Client: The target is a bacterial putative pterin-4-alpha-carbinolamine dehydratase.

Target sequence: MSTQALTEKQVQQALEELEEWEYENDALTVAYKFSNFPDALAFIVRIGFIAEELAHHPEIYNVYSTVEIRLTTHDAGNKVTEKDVEFAKRIDNLEM

Starting minibinder: DEPEFSFEEYFDQVARAILGTPPEFWREYYRILIKILEEYDLSPRQRKALRRLIEAIREKIEEQ

Co-folded model of the target and the binder:
Amino acid sequence: MSTQALTEKQVQQALEELEEWEYENDALTVAYKFSNFPDALAFIVRIGFIAEELAHHPEIYNVYSTVEIRLTTHDAGNKVTEKDVEFAKRIDNLEM
Amino acid sequence: DEPEFSFEEYFDQVARAILGTPPEFWREYYRILIKILEEYDLSPRQRKALRRLIEAIREKIEEQ
């Protein structure tokens, strides 16, 4: 599977199918605020399952009930690829 | 080549996040993890990783 950085136009098109995600500094980013840490924890665990299934490494920053995610592909010069878009779609499909 | 994802490293970070909270909340977090284990259709690998996380938290609760 070829890992190729998407053009900005391609990323903007992908964003049309995503919820709450932004394209910022060559990365897909999103922030979620949960009512409490248990809900944030459940979300983080489910993200770990997606990462295992896709063999892809997200950046996750958790402060109590807030989860921030940054997606890039290292092999593409730390830019957005179709792997990142697929990961974002999987995250959007979580019931949270 | 992108570094391979490691369940162990990821869930080690999750454990540190849980155990960095006040101990009086750890039992609640433990119960949430058990709920995930019981309610989600997990692969054997995912289930094993989650059980390891759950056990690590249980051991810390018992040390309190």

Consultant: All structures and binding effects here are predictions from modelled interfaces, not measurements.

Client: The first step makes binder substitutions F5L, E28Q, L33P and R45E. F5 touches target A51 and E52, E28 touches P38, L33 touches L41, and R45 forms a salt bridge with E52. Would the predictions prefer this variant?

Consultant: No, the starting design, our reference, is predicted to bind far better. The variant has no reliable pose. Proline may disrupt the binder's second helix and glutamate may repel target E52, but neither effect is isolated.

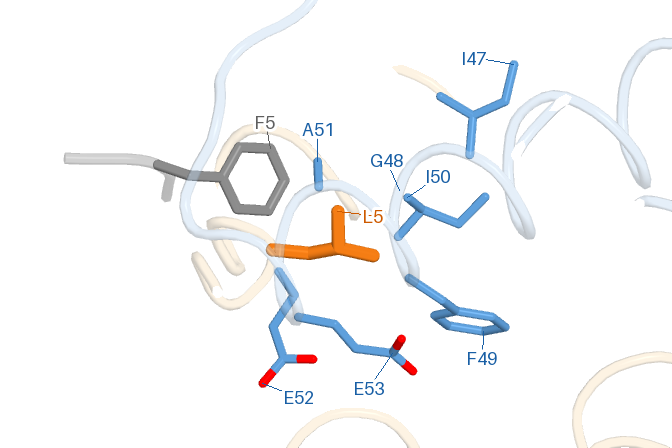
F5L overlaid on the earlier pose near target A51 and E52, with the old side chain gray, the new orange and target residues blue. Only one of the repeated predictions is pictured each time, with dashes for its possible hydrogen bonds; the text counts only contacts that most of the models share.

Client: What happens with R45Y alone, replacing that salt bridge to target E52?

Consultant: Predicted binding deteriorates. The binder's placement is uncertain, so lost charge attraction is only a plausible explanation for this particular design.

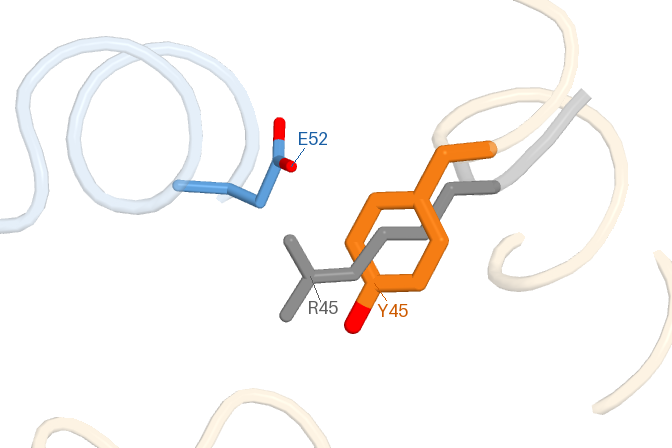
R45Y beside target E52.

Client: Could F11I, Y29Q, I36T and L42E boost binding? Y29 covers target F37, P38 and L41, while the others together contact A42, V45 and F49.

Consultant: No, predicted binding falls sharply, and no dependable pose emerges. Together, these substitutions probably strip too much cover from a hydrophobic surface.

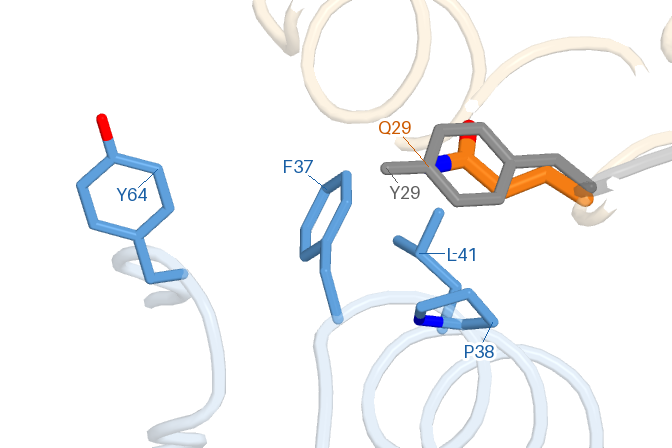
Y29Q near target F37, P38 and L41.

Client: Binder Y40, in a loop, rests against target R46 and hydrogen-bonds to it. Does Y40D retain less affinity?

Consultant: No, it is predicted to hold far more, and becomes the reference. D40 forms a salt bridge with R46, suggesting that this arginine favors a negative partner. Binder F5 and I36 also gain packing, and Q46 gains a hydrogen bond to the target's F49 backbone.

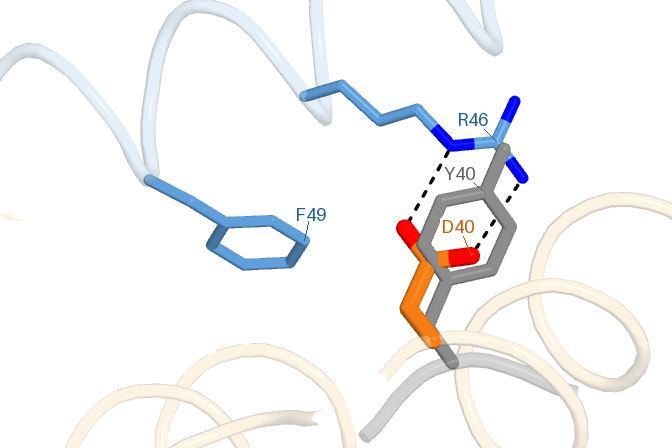
Y40D with target R46 and F49.

Client: Y10, in the binder's first helix, touches target I44, G48 and I60 and hydrogen-bonds to the I44 backbone. Would Y10F be preferred?

Consultant: No, the reference is predicted to bind far better. Phenylalanine keeps the packing but lacks the hydroxyl, so that hydrogen bond appears to be an anchor. Binder E2 and F5 lose contacts too.

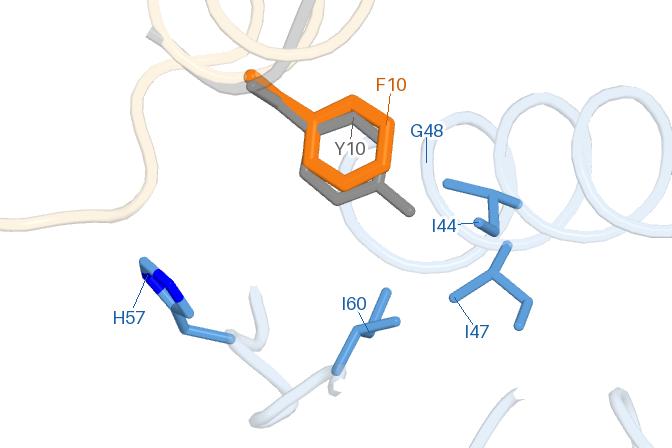
Y10F among target I44, G48 and I60.

Client: What happens with E28Y, where the binder's second helix meets target P38?

Consultant: Binding is expected to deteriorate. Tyrosine still touches P38, and the contacts do not explain the loss.

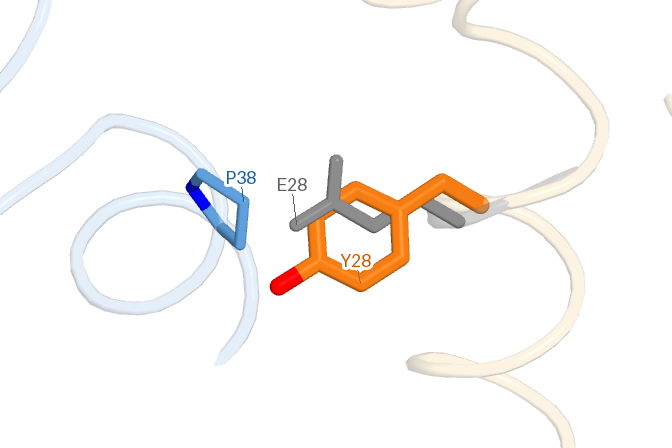
E28Y beside target P38.

Client: Could F11W, L33E and Q46H strengthen binding? F11 touches target V45 and F49, and L33 touches L41. Binder Q46 lies against F49 and hydrogen-bonds to its backbone and to E52 and E53.

Consultant: No, predicted binding drops steeply, with no trustworthy pose. Tryptophan may crowd the interface, glutamate may bury a charge, and histidine may break the hydrogen bonds, but these effects cannot be separated.

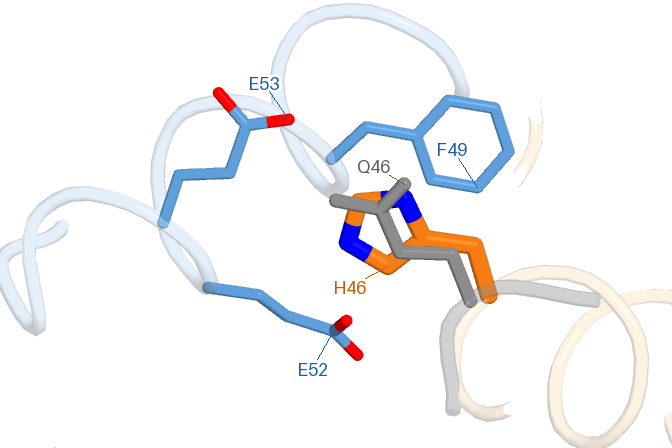
Q46H near target F49, E52 and E53.

Client: Next come Y29N, I32V and A56R. Y29 touches target F37, P38 and L41, I32 touches P38, and A56, in the binder's third helix, has no steady partner. Does this variant retain less affinity?

Consultant: No, it is predicted to hold more, and all three enter the reference. N29 keeps F37 and L41, V32 reaches P38, L41 and A42, and R56 makes no lasting contact. Smaller side chains may seat the second helix better, though no single substitution can take credit.

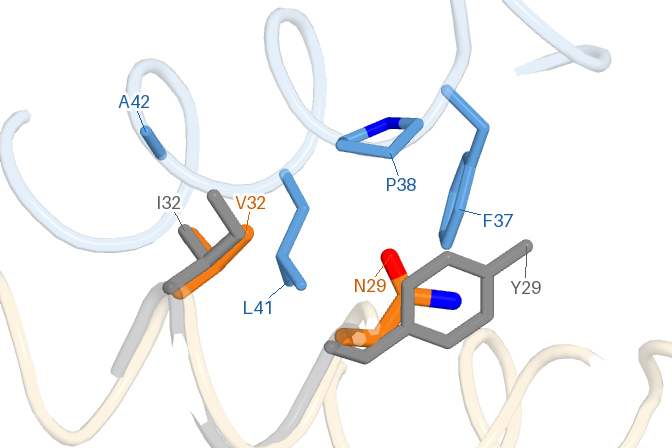
Y29N and I32V with target F37, P38, L41 and A42.

Client: Binder E9, in the first helix, has no consistent target contact. Would E9A be preferred?

Consultant: No, neither is predicted to bind better, so the reference stays. Alanine also finds no partner, suggesting that this position contributes little.

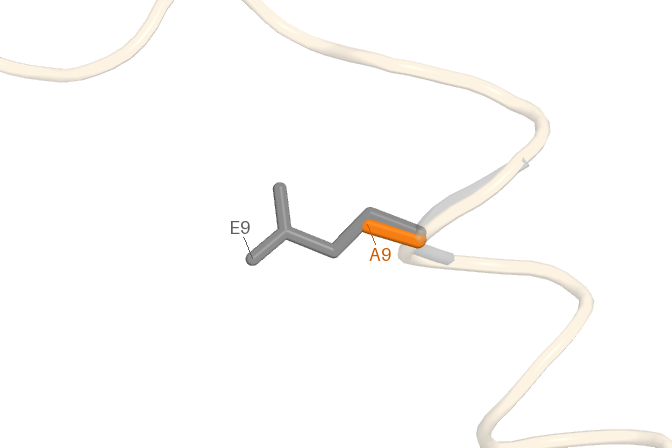
E9A, with no target residue close enough to draw.

Client: What happens with E4L, F11M, T21F and L42V? F11 touches target V45 and F49. In the binder's loops, E4 grazes target H57, T21 has no regular partner, and L42 touches F49.

Consultant: Predicted binding deteriorates. L4 has no stable contact, M11 only brushes V45, F21 gains target F37 and Y64, and V42 keeps F49. Binder L50 also loses F49, so thinner packing there may outweigh the new contacts.

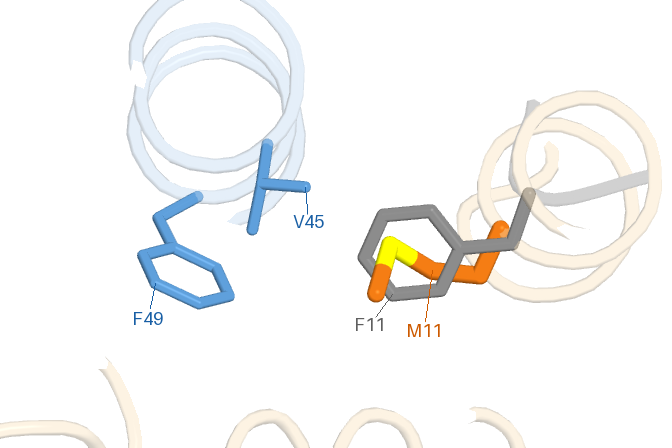
F11M near target V45 and F49.

Client: Could E2D, F5L, Y10E and E28Y boost binding? E2 touches target H74, F5 covers G48, A51, E52 and H57, Y10 is anchored at I44, and E28 meets P38.

Consultant: No, binding is predicted to be far weaker. D2, L5 and Y28 lose their contacts, and E10 keeps only G48. Losing the tyrosine anchor probably contributes, as with Y10F.

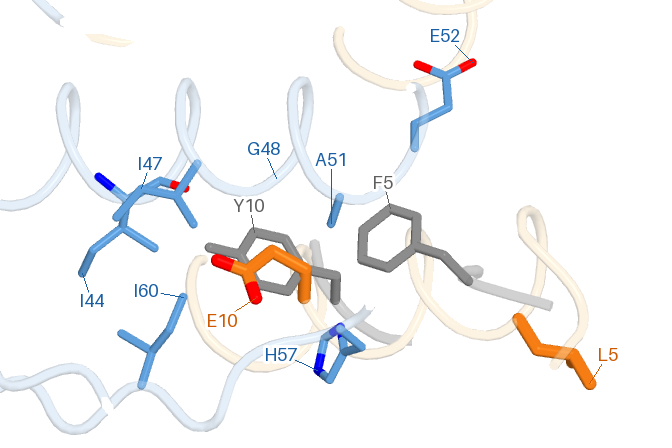
Y10E and F5L near target I44, G48, A51, E52 and I60.

Client: Does a variant with D1I, F5N and I18M retain less affinity? D1 lies near the similarly charged target D75, F5 covers the same patch, and I18, in the first helix, touches F37 and L41.

Consultant: Yes, it is predicted to retain far less. I1 and N5 make no lasting contacts, and M18 keeps only L41. Lost hydrophobic packing probably outweighs any relief from charge repulsion.

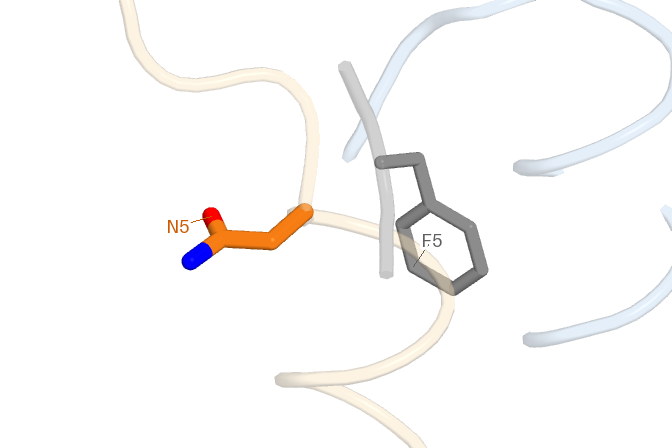
F5N, with the old binder overlaid on the new pose and no target residue close enough to draw.

Client: Would D1S, F7L, A17L and R45Y be preferred? D1 sits near target D75 and R45 pairs with E52. In the first helix, F7 touches target F49 and E52, while A17 grazes F37 and N62.

Consultant: Yes, this variant is predicted to bind better and becomes the reference. S1 brushes H74 and D75 without the repulsion, L7 adds G48, L17 rests on F37, and Y45 lies against E52. Since R45Y alone hurts the starting design, the other changes may compensate for it or alter its setting.

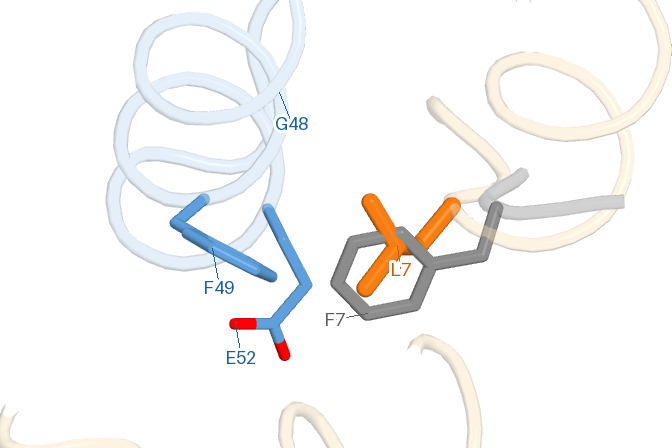
F7L with target G48, F49 and E52.

Client: What happens with E28R, reversing the charge beside target P38?

Consultant: Predicted binding stays about level, and the reference keeps E28. Arginine still touches P38, so charge seems unimportant here.

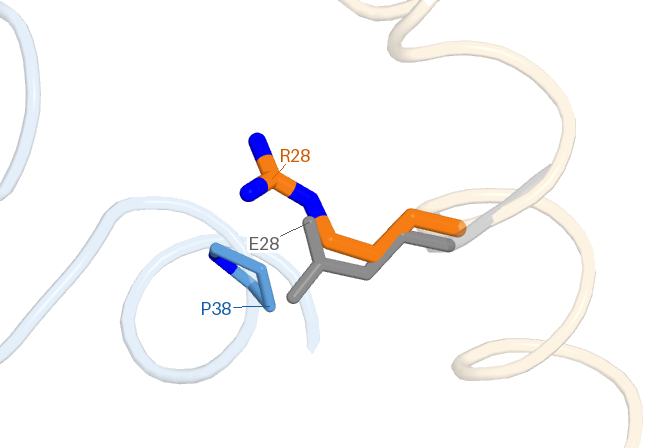
E28R beside target P38.

Client: Could P3N, F5Q and I36Q boost binding? The P3 and F5 backbones hydrogen-bond to target H57, F5 covers A51, E52, H56 and H57, and I36 contacts A42, V45, R46 and F49.

Consultant: No, binding is expected to weaken. N3 hydrogen-bonds to the backbones of target H57, T72 and H74, and Q36 to that of A42. However, Q5 touches only H57, and Q36 loses R46 and F49. The new hydrogen bonds apparently cannot replace the lost packing.

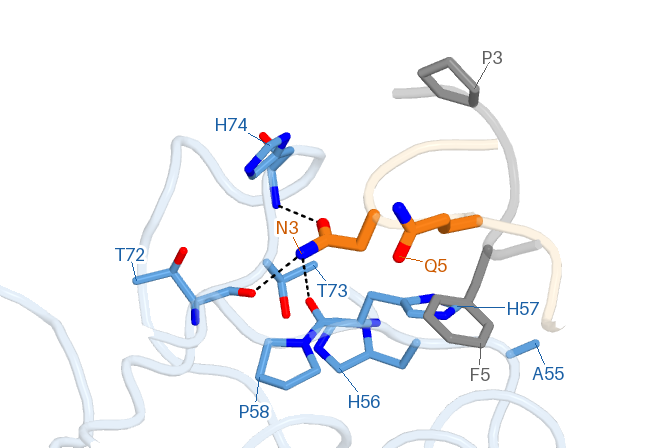
F5Q and P3N near target H56, H57, T72 and H74.

Client: Binder E2 touches target H57 and H74 and hydrogen-bonds to H57. Does E2N retain less affinity?

Consultant: No, predicted affinity is about the same, so the reference stays. N2 loses those contacts and binder P3 loses its bond to H57, suggesting that they add little.

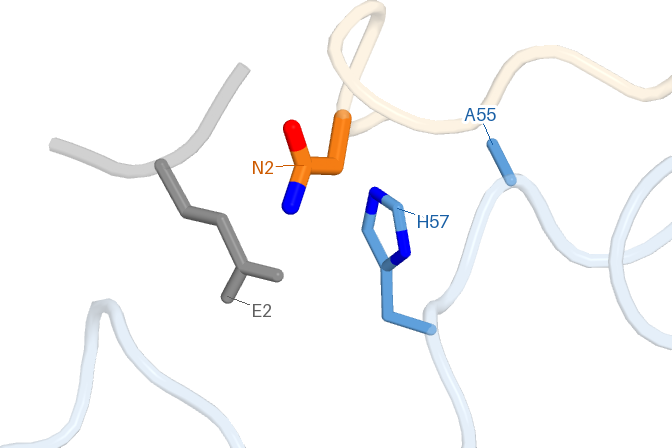
E2N near target A55 and H57, with the old binder overlaid on the new pose.

Client: Which design is best overall?

Consultant: The one carrying D1S, F7L, A17L, Y29N, I32V, Y40D, R45Y and A56R. Its interface is confidently modelled, and it is predicted to bind far better than the start.

Final sequence: SEPEFSLEEYFDQVARLILGTPPEFWRENYRVLIKILEEDDLSPYQRKALRRLIERIREKIEEQ

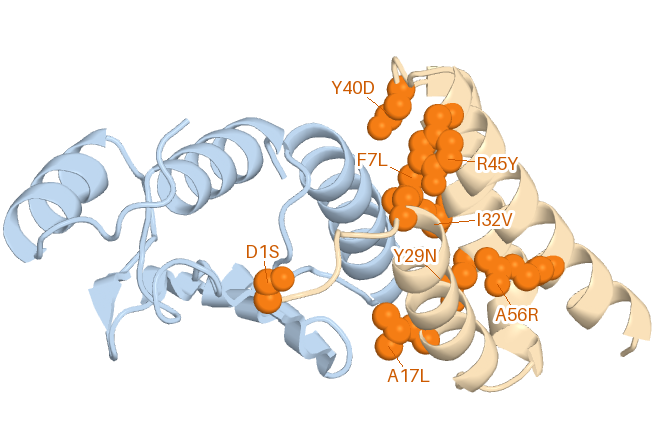
The final complex, with the target pale blue, the binder pale orange and the substituted side chains as orange spheres.

Client: What does this target want from a binder?

Consultant: The predictions favor hydrophobic cover along the target helix from F37 to E52, supplied by binder F5, L7, F11, L17, I18, V32, I36, L42 and L50. Evidence for these comes from contacts and grouped substitutions, which also show that smaller side chains can serve at positions 7, 29 and 32.

The clearest individual preferences are tyrosine at binder position 10, bonding to the target's I44 backbone, and aspartate at 40, facing target R46. Binder Q46 adds hydrogen bonds around target F49, E52 and E53, while positions 2 and 9 appear tolerant.

The predictions argue against removing the Y10 hydroxyl or placing tyrosine at 28. Less directly, they disfavor polar replacements at 5, 36 and 42, and proline or glutamate at 33.